Biochemist: The target is a thioesterase domain-containing protein from the Terrabacteria group.

Target sequence: MVAELDEKLARRAMKNVTAQAEMASLRITEAAPGRIAFAIDAPNTVANYHGSVHGGFLATLLEVAAGMVATTLDLNNVALTSAVNFIKRAPVGPLIVRGEVSHAGRSTIVSRCRVEAPDGKLLTEATFTLFVLPPEE

Starting minibinder: SEELREAEGGPGYEEVREKVRRKARYALWLAERALWDQGNEEAAYELRMLRVAIASGKVPFAEIVRQIRELRRKYRISDEEISALLNKAIDLLQ

Backbone model:
């Protein structure tokens, strides 16, 4: 399937990204209702002495992706719970993060999110449950 | 809306259009919540997708108005509160 990049959805989704140096390279590569993908170069500052990216940073990327998915559905949100599985070591350098909605009802949004190596190999996966909030007026 | 028409062709027109989009999305969000509460999940979901379409900026306001009217007809929306919210969104976008 050809990747879809709705530029206005992507700009709106970028509001989920904090202005921290570690996030500076983040660029959205796919944005459509219920689906997001972004690339990022994980810097040495978020890695351990073996060059493996800390799980906390990976979880942060996954939460950002989950929030972006909700934003593509025009849903203000807050995280309620997550389950994160660290499958393979994530090296410093380029990573791909993907999120896709599994459920978006009246009050909850469930998204499956993953961190991949550039070749598509699964490194980390998560399920996030977000709570729907009223829009900011 | 008159605000939209008065701004046409002048400075700040796109800012007024964004303001209209936000207000229309809010009215539709309230209507969507009411539809969820009534158990009309299919109509609620379609209204959500219409809010997404407004947020994208790629769909002309006239087409959004047409789709609101079609949604009202398709799901036979007769609830007074929901109808008022849909009409508010239509008025904002025209």

Structural biologist: All structures and binding outcomes here are computed predictions, not measurements.

Biochemist: What happens with R25E and R33Q, both in the binder's second helix?

Structural biologist: Arg25 forms a salt bridge with the target's Asp74, near its Arg12. Arg33 lies against the target's Arg106 and hydrogen-bonds to its backbone. The predicted loss is large, with no reliable placement of the binder. An acid facing Asp74 may be repelled, but either swap could be responsible.

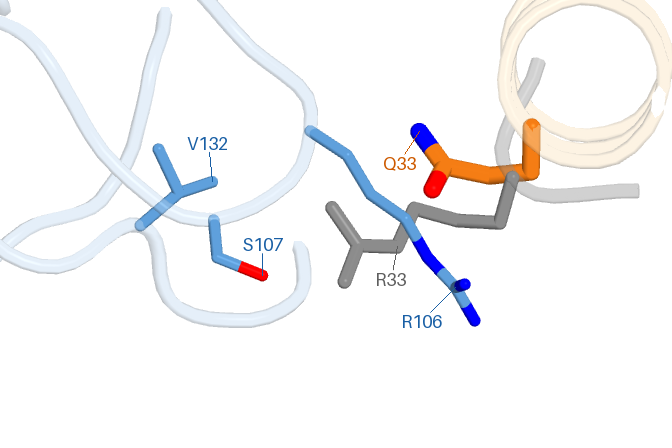
R33Q beside target Arg106, Ser107 and Val132, with the old side chain gray, the new one orange and target residues blue. Dashes in these pictures mark polar contacts in a single prediction; a bond that most other predictions lack is treated as absent in the text.

Biochemist: And K58Y, in the loop after helix 3?

Structural biologist: Lys58 pairs with the target's Asp6. Predicted binding is essentially unchanged. Tyrosine rests against target Asp6 and Lys8, while binder Glu18 loses its salt bridge to Lys8. The new packing may offset the lost charge pairs.

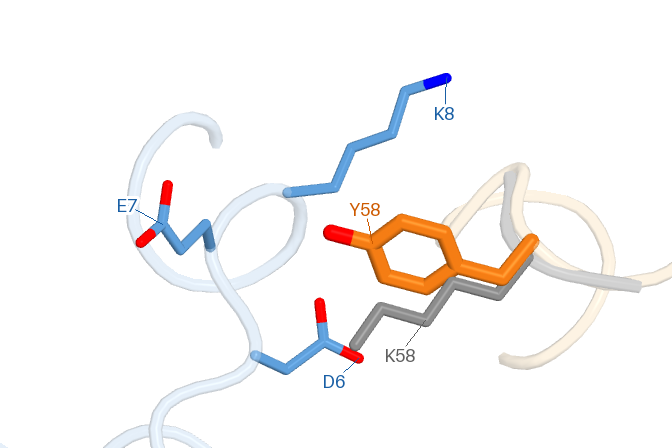
K58Y with target Asp6, Glu7 and Lys8.

Biochemist: What about E18R, R25M and R33Y together?

Structural biologist: These replace the helix 2 partners of target Lys8, Asp74 and Arg106, respectively. They bring a large predicted loss, and no trustworthy pose emerges. Giving up two salt bridges and putting a positive charge near Lys8 could both contribute.

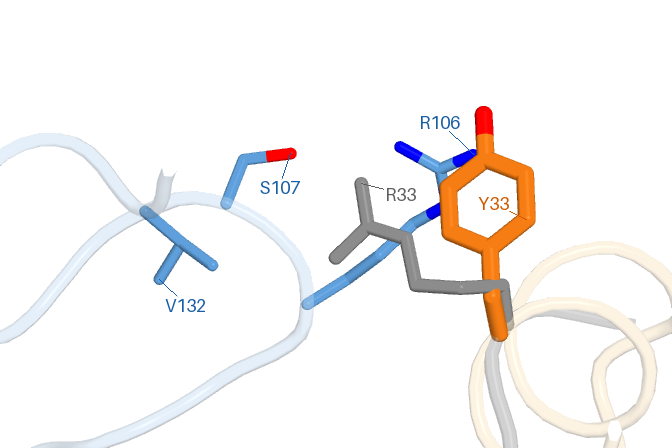
R33Y laid onto the earlier design's pose, with target Arg106, Ser107 and Val132.

Biochemist: How does the mutant with W36D and R48L fare?

Structural biologist: Trp36, in helix 2, covers target Gly105 and Arg106. Arg48, in helix 3, touches target Leu75 and hydrogen-bonds to the backbone of Ala104 and Gly105. Again the predicted loss is large and the docking uncertain. Leucine's side chain cannot make those bonds and aspartate offers little surface, though their effects can't be separated here.

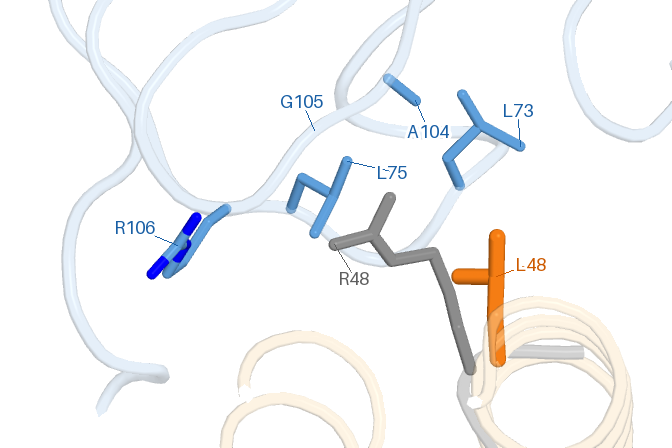
R48L among target Leu73, Leu75, Ala104, Gly105 and Arg106.

Biochemist: Suppose we take W36E with A44S.

Structural biologist: That replaces the same ring over target Gly105 and Arg106, plus a helix 3 alanine with no lasting target contact. The result is a predicted loss. Glu36 only grazes Arg106, and Ser44 stays uninvolved. Binder Arg48 loses target Leu75 and its bond to Gly105, though it picks up packing against Ala104. The missing ring is the likelier cause.

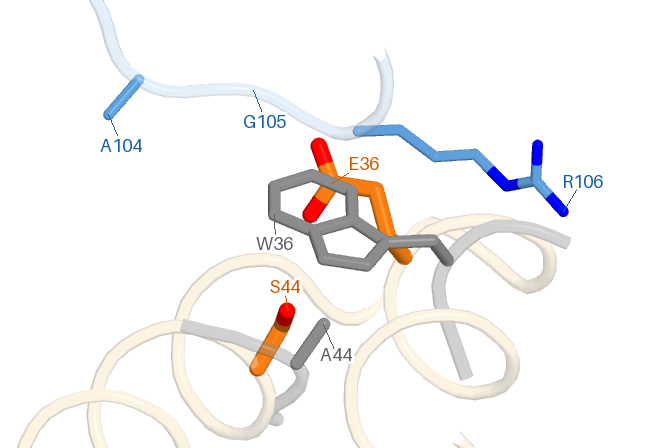
W36E and A44S, with target Ala104, Gly105 and Arg106.

Biochemist: What does R25I do alone?

Structural biologist: It removes the arginine paired with target Asp74 and close to target Arg12. This one swap gives a large predicted loss. Isoleucine hardly reaches Asp74, and binder Glu18 parts from target Lys8. The salt bridge to Asp74 apparently outweighs any repulsion from Arg12.

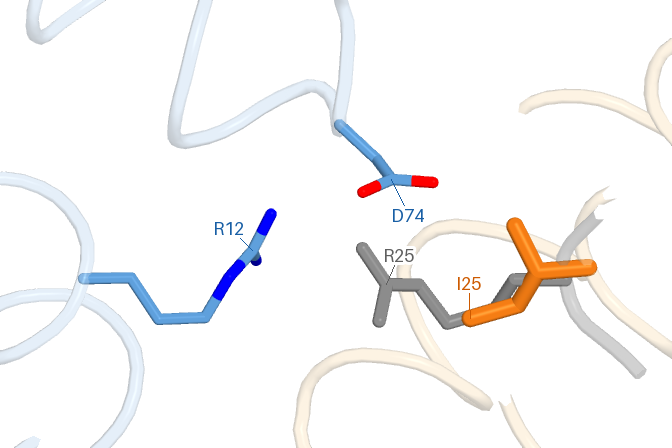
R25I with target Arg12 and Asp74.

Biochemist: And E18L with R25V?

Structural biologist: The old residues bridge to target Lys8 and Asp74. A large loss is predicted. Leu18 finds no stable partner and Val25 just brushes Asp74. Judging by R25I, losing the arginine could be enough to explain it.

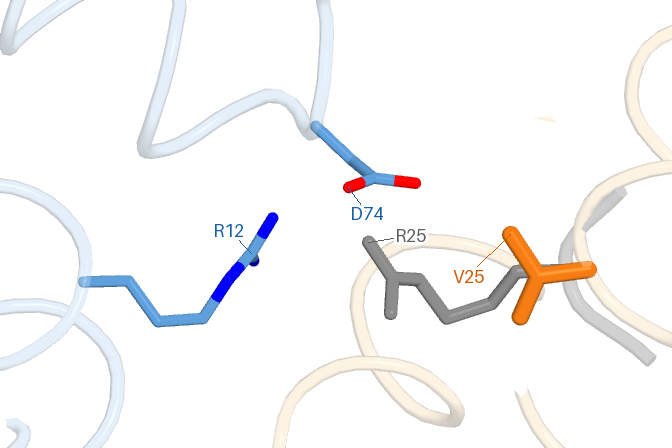
R25V with target Arg12 and Asp74.

Biochemist: What if R25I comes with A55K and S56A?

Structural biologist: Besides Arg25's bridge to target Asp74, this changes two light contacts in helix 3: Ala55 near target Lys8 and Arg12, and Ser56 near target Asp6 and Lys8. It is another large predicted loss. Lys55 bridges to Asp74 and leans on Arg12, and Ala56's backbone bonds to Lys8. But Ile25 scarcely meets Asp74, and binder Glu18 and Tyr26 lose target Lys8 and Pro135. A charge supplied from position 55 doesn't seem to replace Arg25.

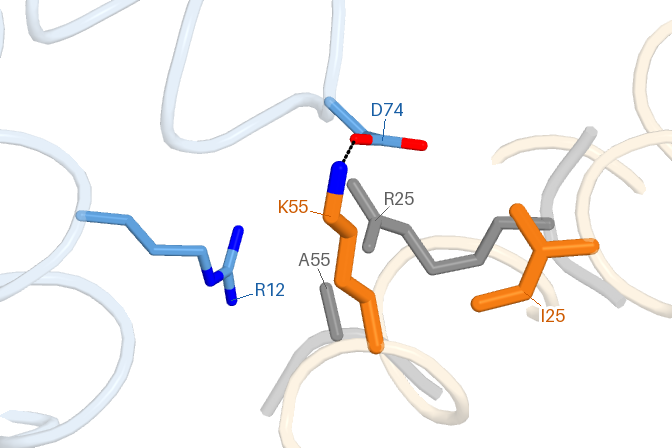
A55K and R25I with target Arg12 and Asp74.

Biochemist: How about W29Y and V52I?

Structural biologist: Trp29, in helix 2, lies on target Pro134 and Pro135, and Val52, in helix 3, on target Pro33 and Leu73. The pair comes out as a predicted loss. Both new residues keep those partners, so the contacts don't explain it.

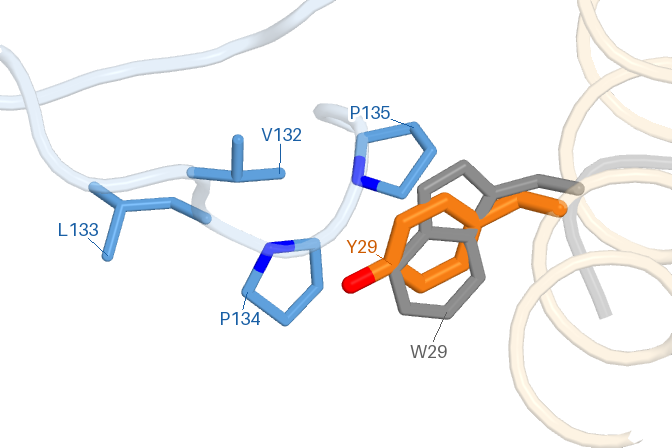
W29Y against target Val132, Leu133, Pro134 and Pro135.

Biochemist: And W29Y with W36D and R69I?

Structural biologist: The tryptophans cover the target's proline pair and its Gly105 and Arg106, while Arg69, in helix 4, has no regular target contact. This mutant shows a large predicted loss, without a dependable pose. Shrinking both large side chains may remove too much packing.

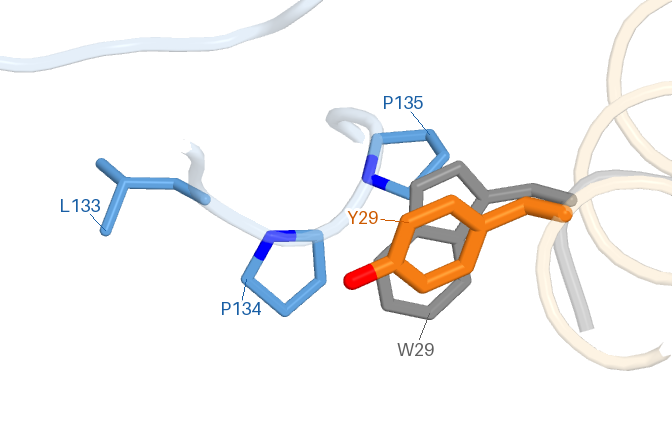
W29Y with target Leu133, Pro134 and Pro135.

Biochemist: What does G57S do?

Structural biologist: Gly57, in the loop after helix 3, only skims target Lys8. The swap yields a predicted gain, making this the best design so far. Serine nestles against Lys8 and hydrogen-bonds to it, which probably accounts for the improvement.

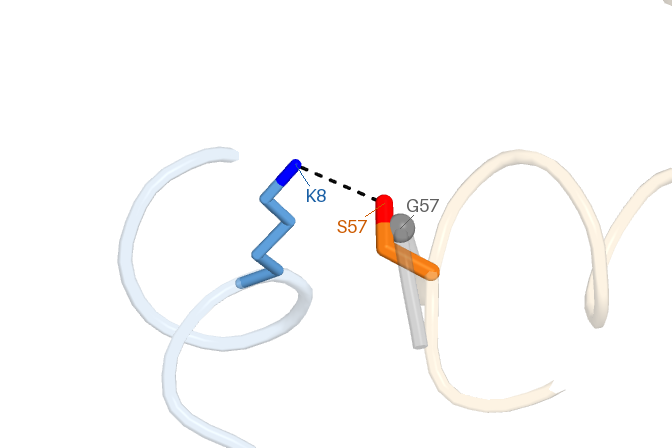
G57S with target Lys8.

Biochemist: On that background, what about E18P, W29F and R51E?

Structural biologist: Glu18 pairs with target Lys8, and Trp29 here spans target Val132 to Pro135. Arg51, in helix 3, holds target Asp74 by both a salt bridge and a backbone hydrogen bond. The prediction is a large loss, with the binder's position unresolved. Proline can disrupt a helix, phenylalanine is smaller, and glutamate would face another acid, so any could contribute.

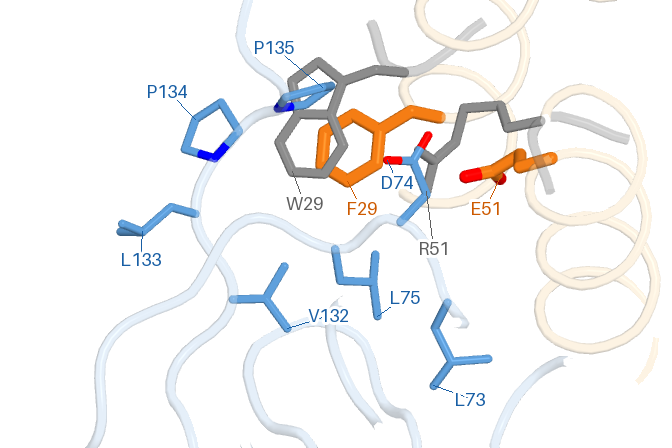
W29F and R51E with target Leu73 to Leu75 and Val132 to Pro135.

Biochemist: And W36F with S56R?

Structural biologist: Trp36 sits over target Gly105 and Arg106, and Ser56 now hydrogen-bonds to target Asp6. Together the swaps give a predicted gain and join Ser57 in the best design so far. Phe36 keeps the ring's partners. Arg56 forms salt bridges with target Glu4 and Asp6 and lies along Leu9 and Pro33. A long, positive side chain plausibly suits that partly acidic, partly nonpolar patch, but neither swap is tested alone.

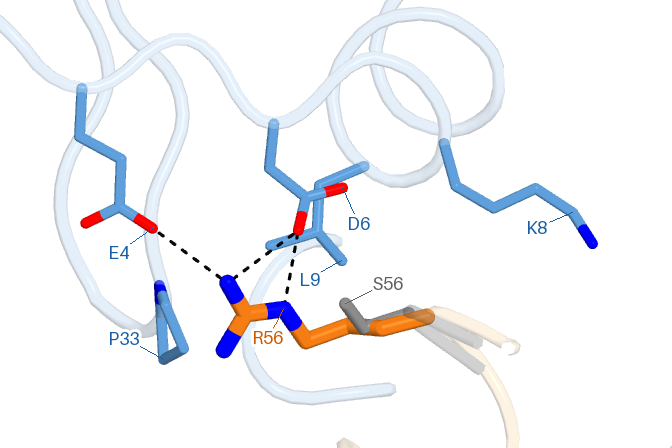
S56R with target Glu4, Asp6, Lys8, Leu9 and Pro33.

Biochemist: What follows from A55L, S57G and E81R?

Structural biologist: Ala55 now touches target Arg12, Ser57 bonds to target Lys8, and Glu81, in helix 5, makes no consistent target contact. There is a predicted gain, and all three carry into the best design so far. Leu55 reaches target Leu9, Arg12 and Asp74, the restored glycine gives up the hydrogen bond, and Arg81 stays out of the interface. Leucine's extra packing is the likeliest reason, though it isn't isolated.

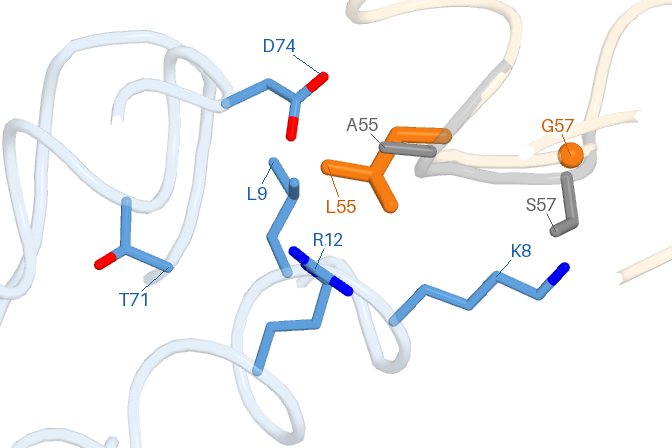
A55L and S57G with target Lys8, Leu9, Arg12, Thr71 and Asp74.

Biochemist: What about F36D by itself?

Structural biologist: Phe36 lies across target Gly105 and Arg106. Replacing it gives a predicted loss. Aspartate still touches Arg106, but forms no salt bridge and leaves Gly105 uncovered. As with W36E, a ring seems to serve better than an opposite charge.

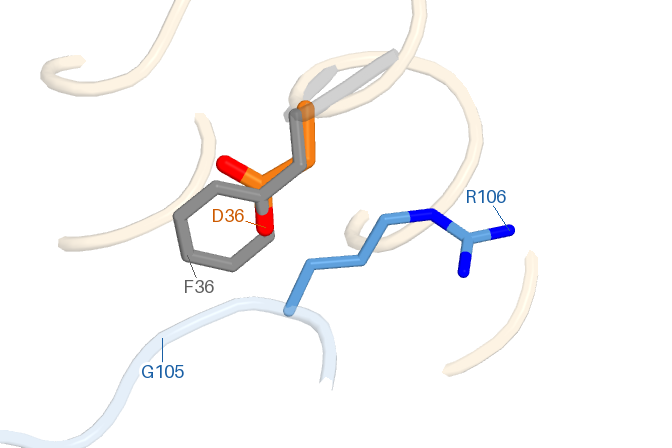
F36D with target Gly105 and Arg106.

Biochemist: And K58R?

Structural biologist: Lys58 still pairs with target Asp6. The prediction stays about level, so lysine remains. Arginine makes only glancing contact with Asp6, suggesting, as K58Y does, that this bridge is dispensable.

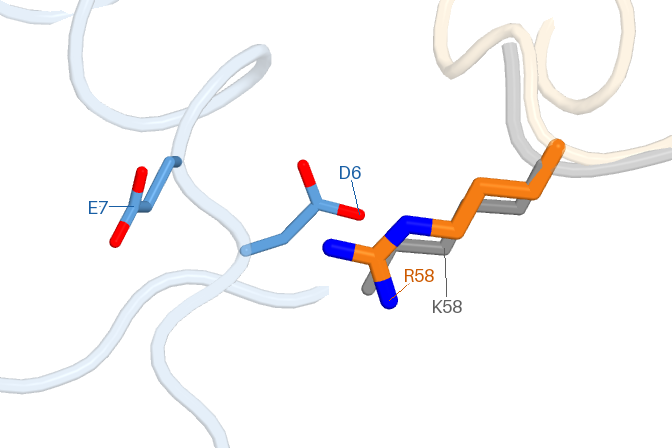
K58R with target Asp6 and Glu7.

Biochemist: How do F36D and L55V do together?

Structural biologist: Phe36 covers target Gly105 and Arg106, and Leu55 meets target Leu9, Arg12 and Asp74. The outcome is a predicted loss. Asp36 keeps only Arg106, the shorter Val55 misses Leu9, and binder Glu18 lets go of target Lys8. Since F36D alone also loses, valine's share is unclear.

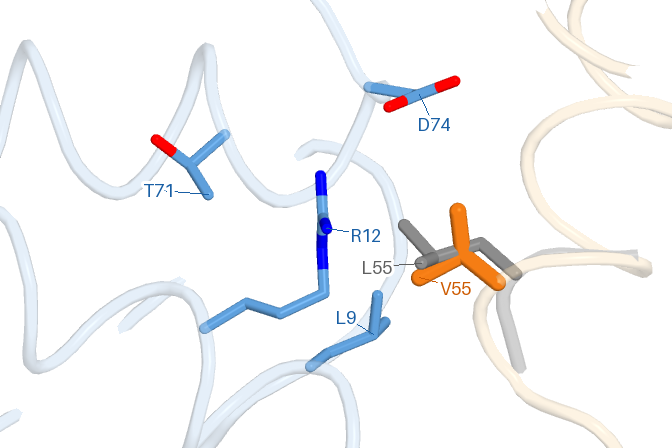
L55V with target Leu9, Arg12, Thr71 and Asp74.

Biochemist: Which design is best overall?

Structural biologist: The one carrying W36F, A55L, S56R and E81R, with glycine back at 57. It shows a large predicted gain over the start, and its interface is modelled with confidence.

Final sequence: SEELREAEGGPGYEEVREKVRRKARYALWLAERALFDQGNEEAAYELRMLRVAILRGKVPFAEIVRQIRELRRKYRISDERISALLNKAIDLLQ

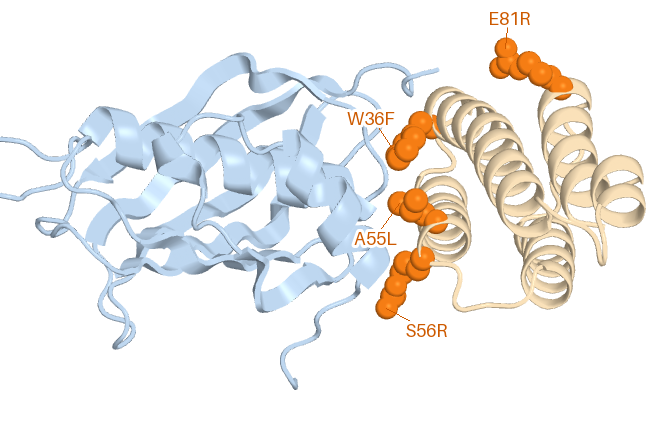
The final complex, with the target pale blue, the binder pale orange and side chains that differ from the start as orange spheres.

Biochemist: So what does this target want from a binder?

Structural biologist: The predictions favor helices 2 and 3 carrying the interface, with arginines at binder positions 25 and 51 meeting target Asp74. The case for Arg25 is the clearest. They favor an aromatic ring at 36 over target Gly105 and Arg106, and Trp29 on the target's proline pair. Binder Arg33 and Arg48 bond to the target backbone between Ala104 and Arg106, and Val52 meets target Pro33 and Leu73, though these three and Trp29 and Arg51 change only in combinations.

Both leucine at 55, reaching target Leu9, and arginine at 56, pairing with target Glu4 and Asp6, accompany predicted gains. Serine at 57 helps but isn't essential, and 58 tolerates tyrosine or arginine. The predictions argue against short hydrophobic residues at 25, acids at 36 and, less directly, acids facing the target's Asp74.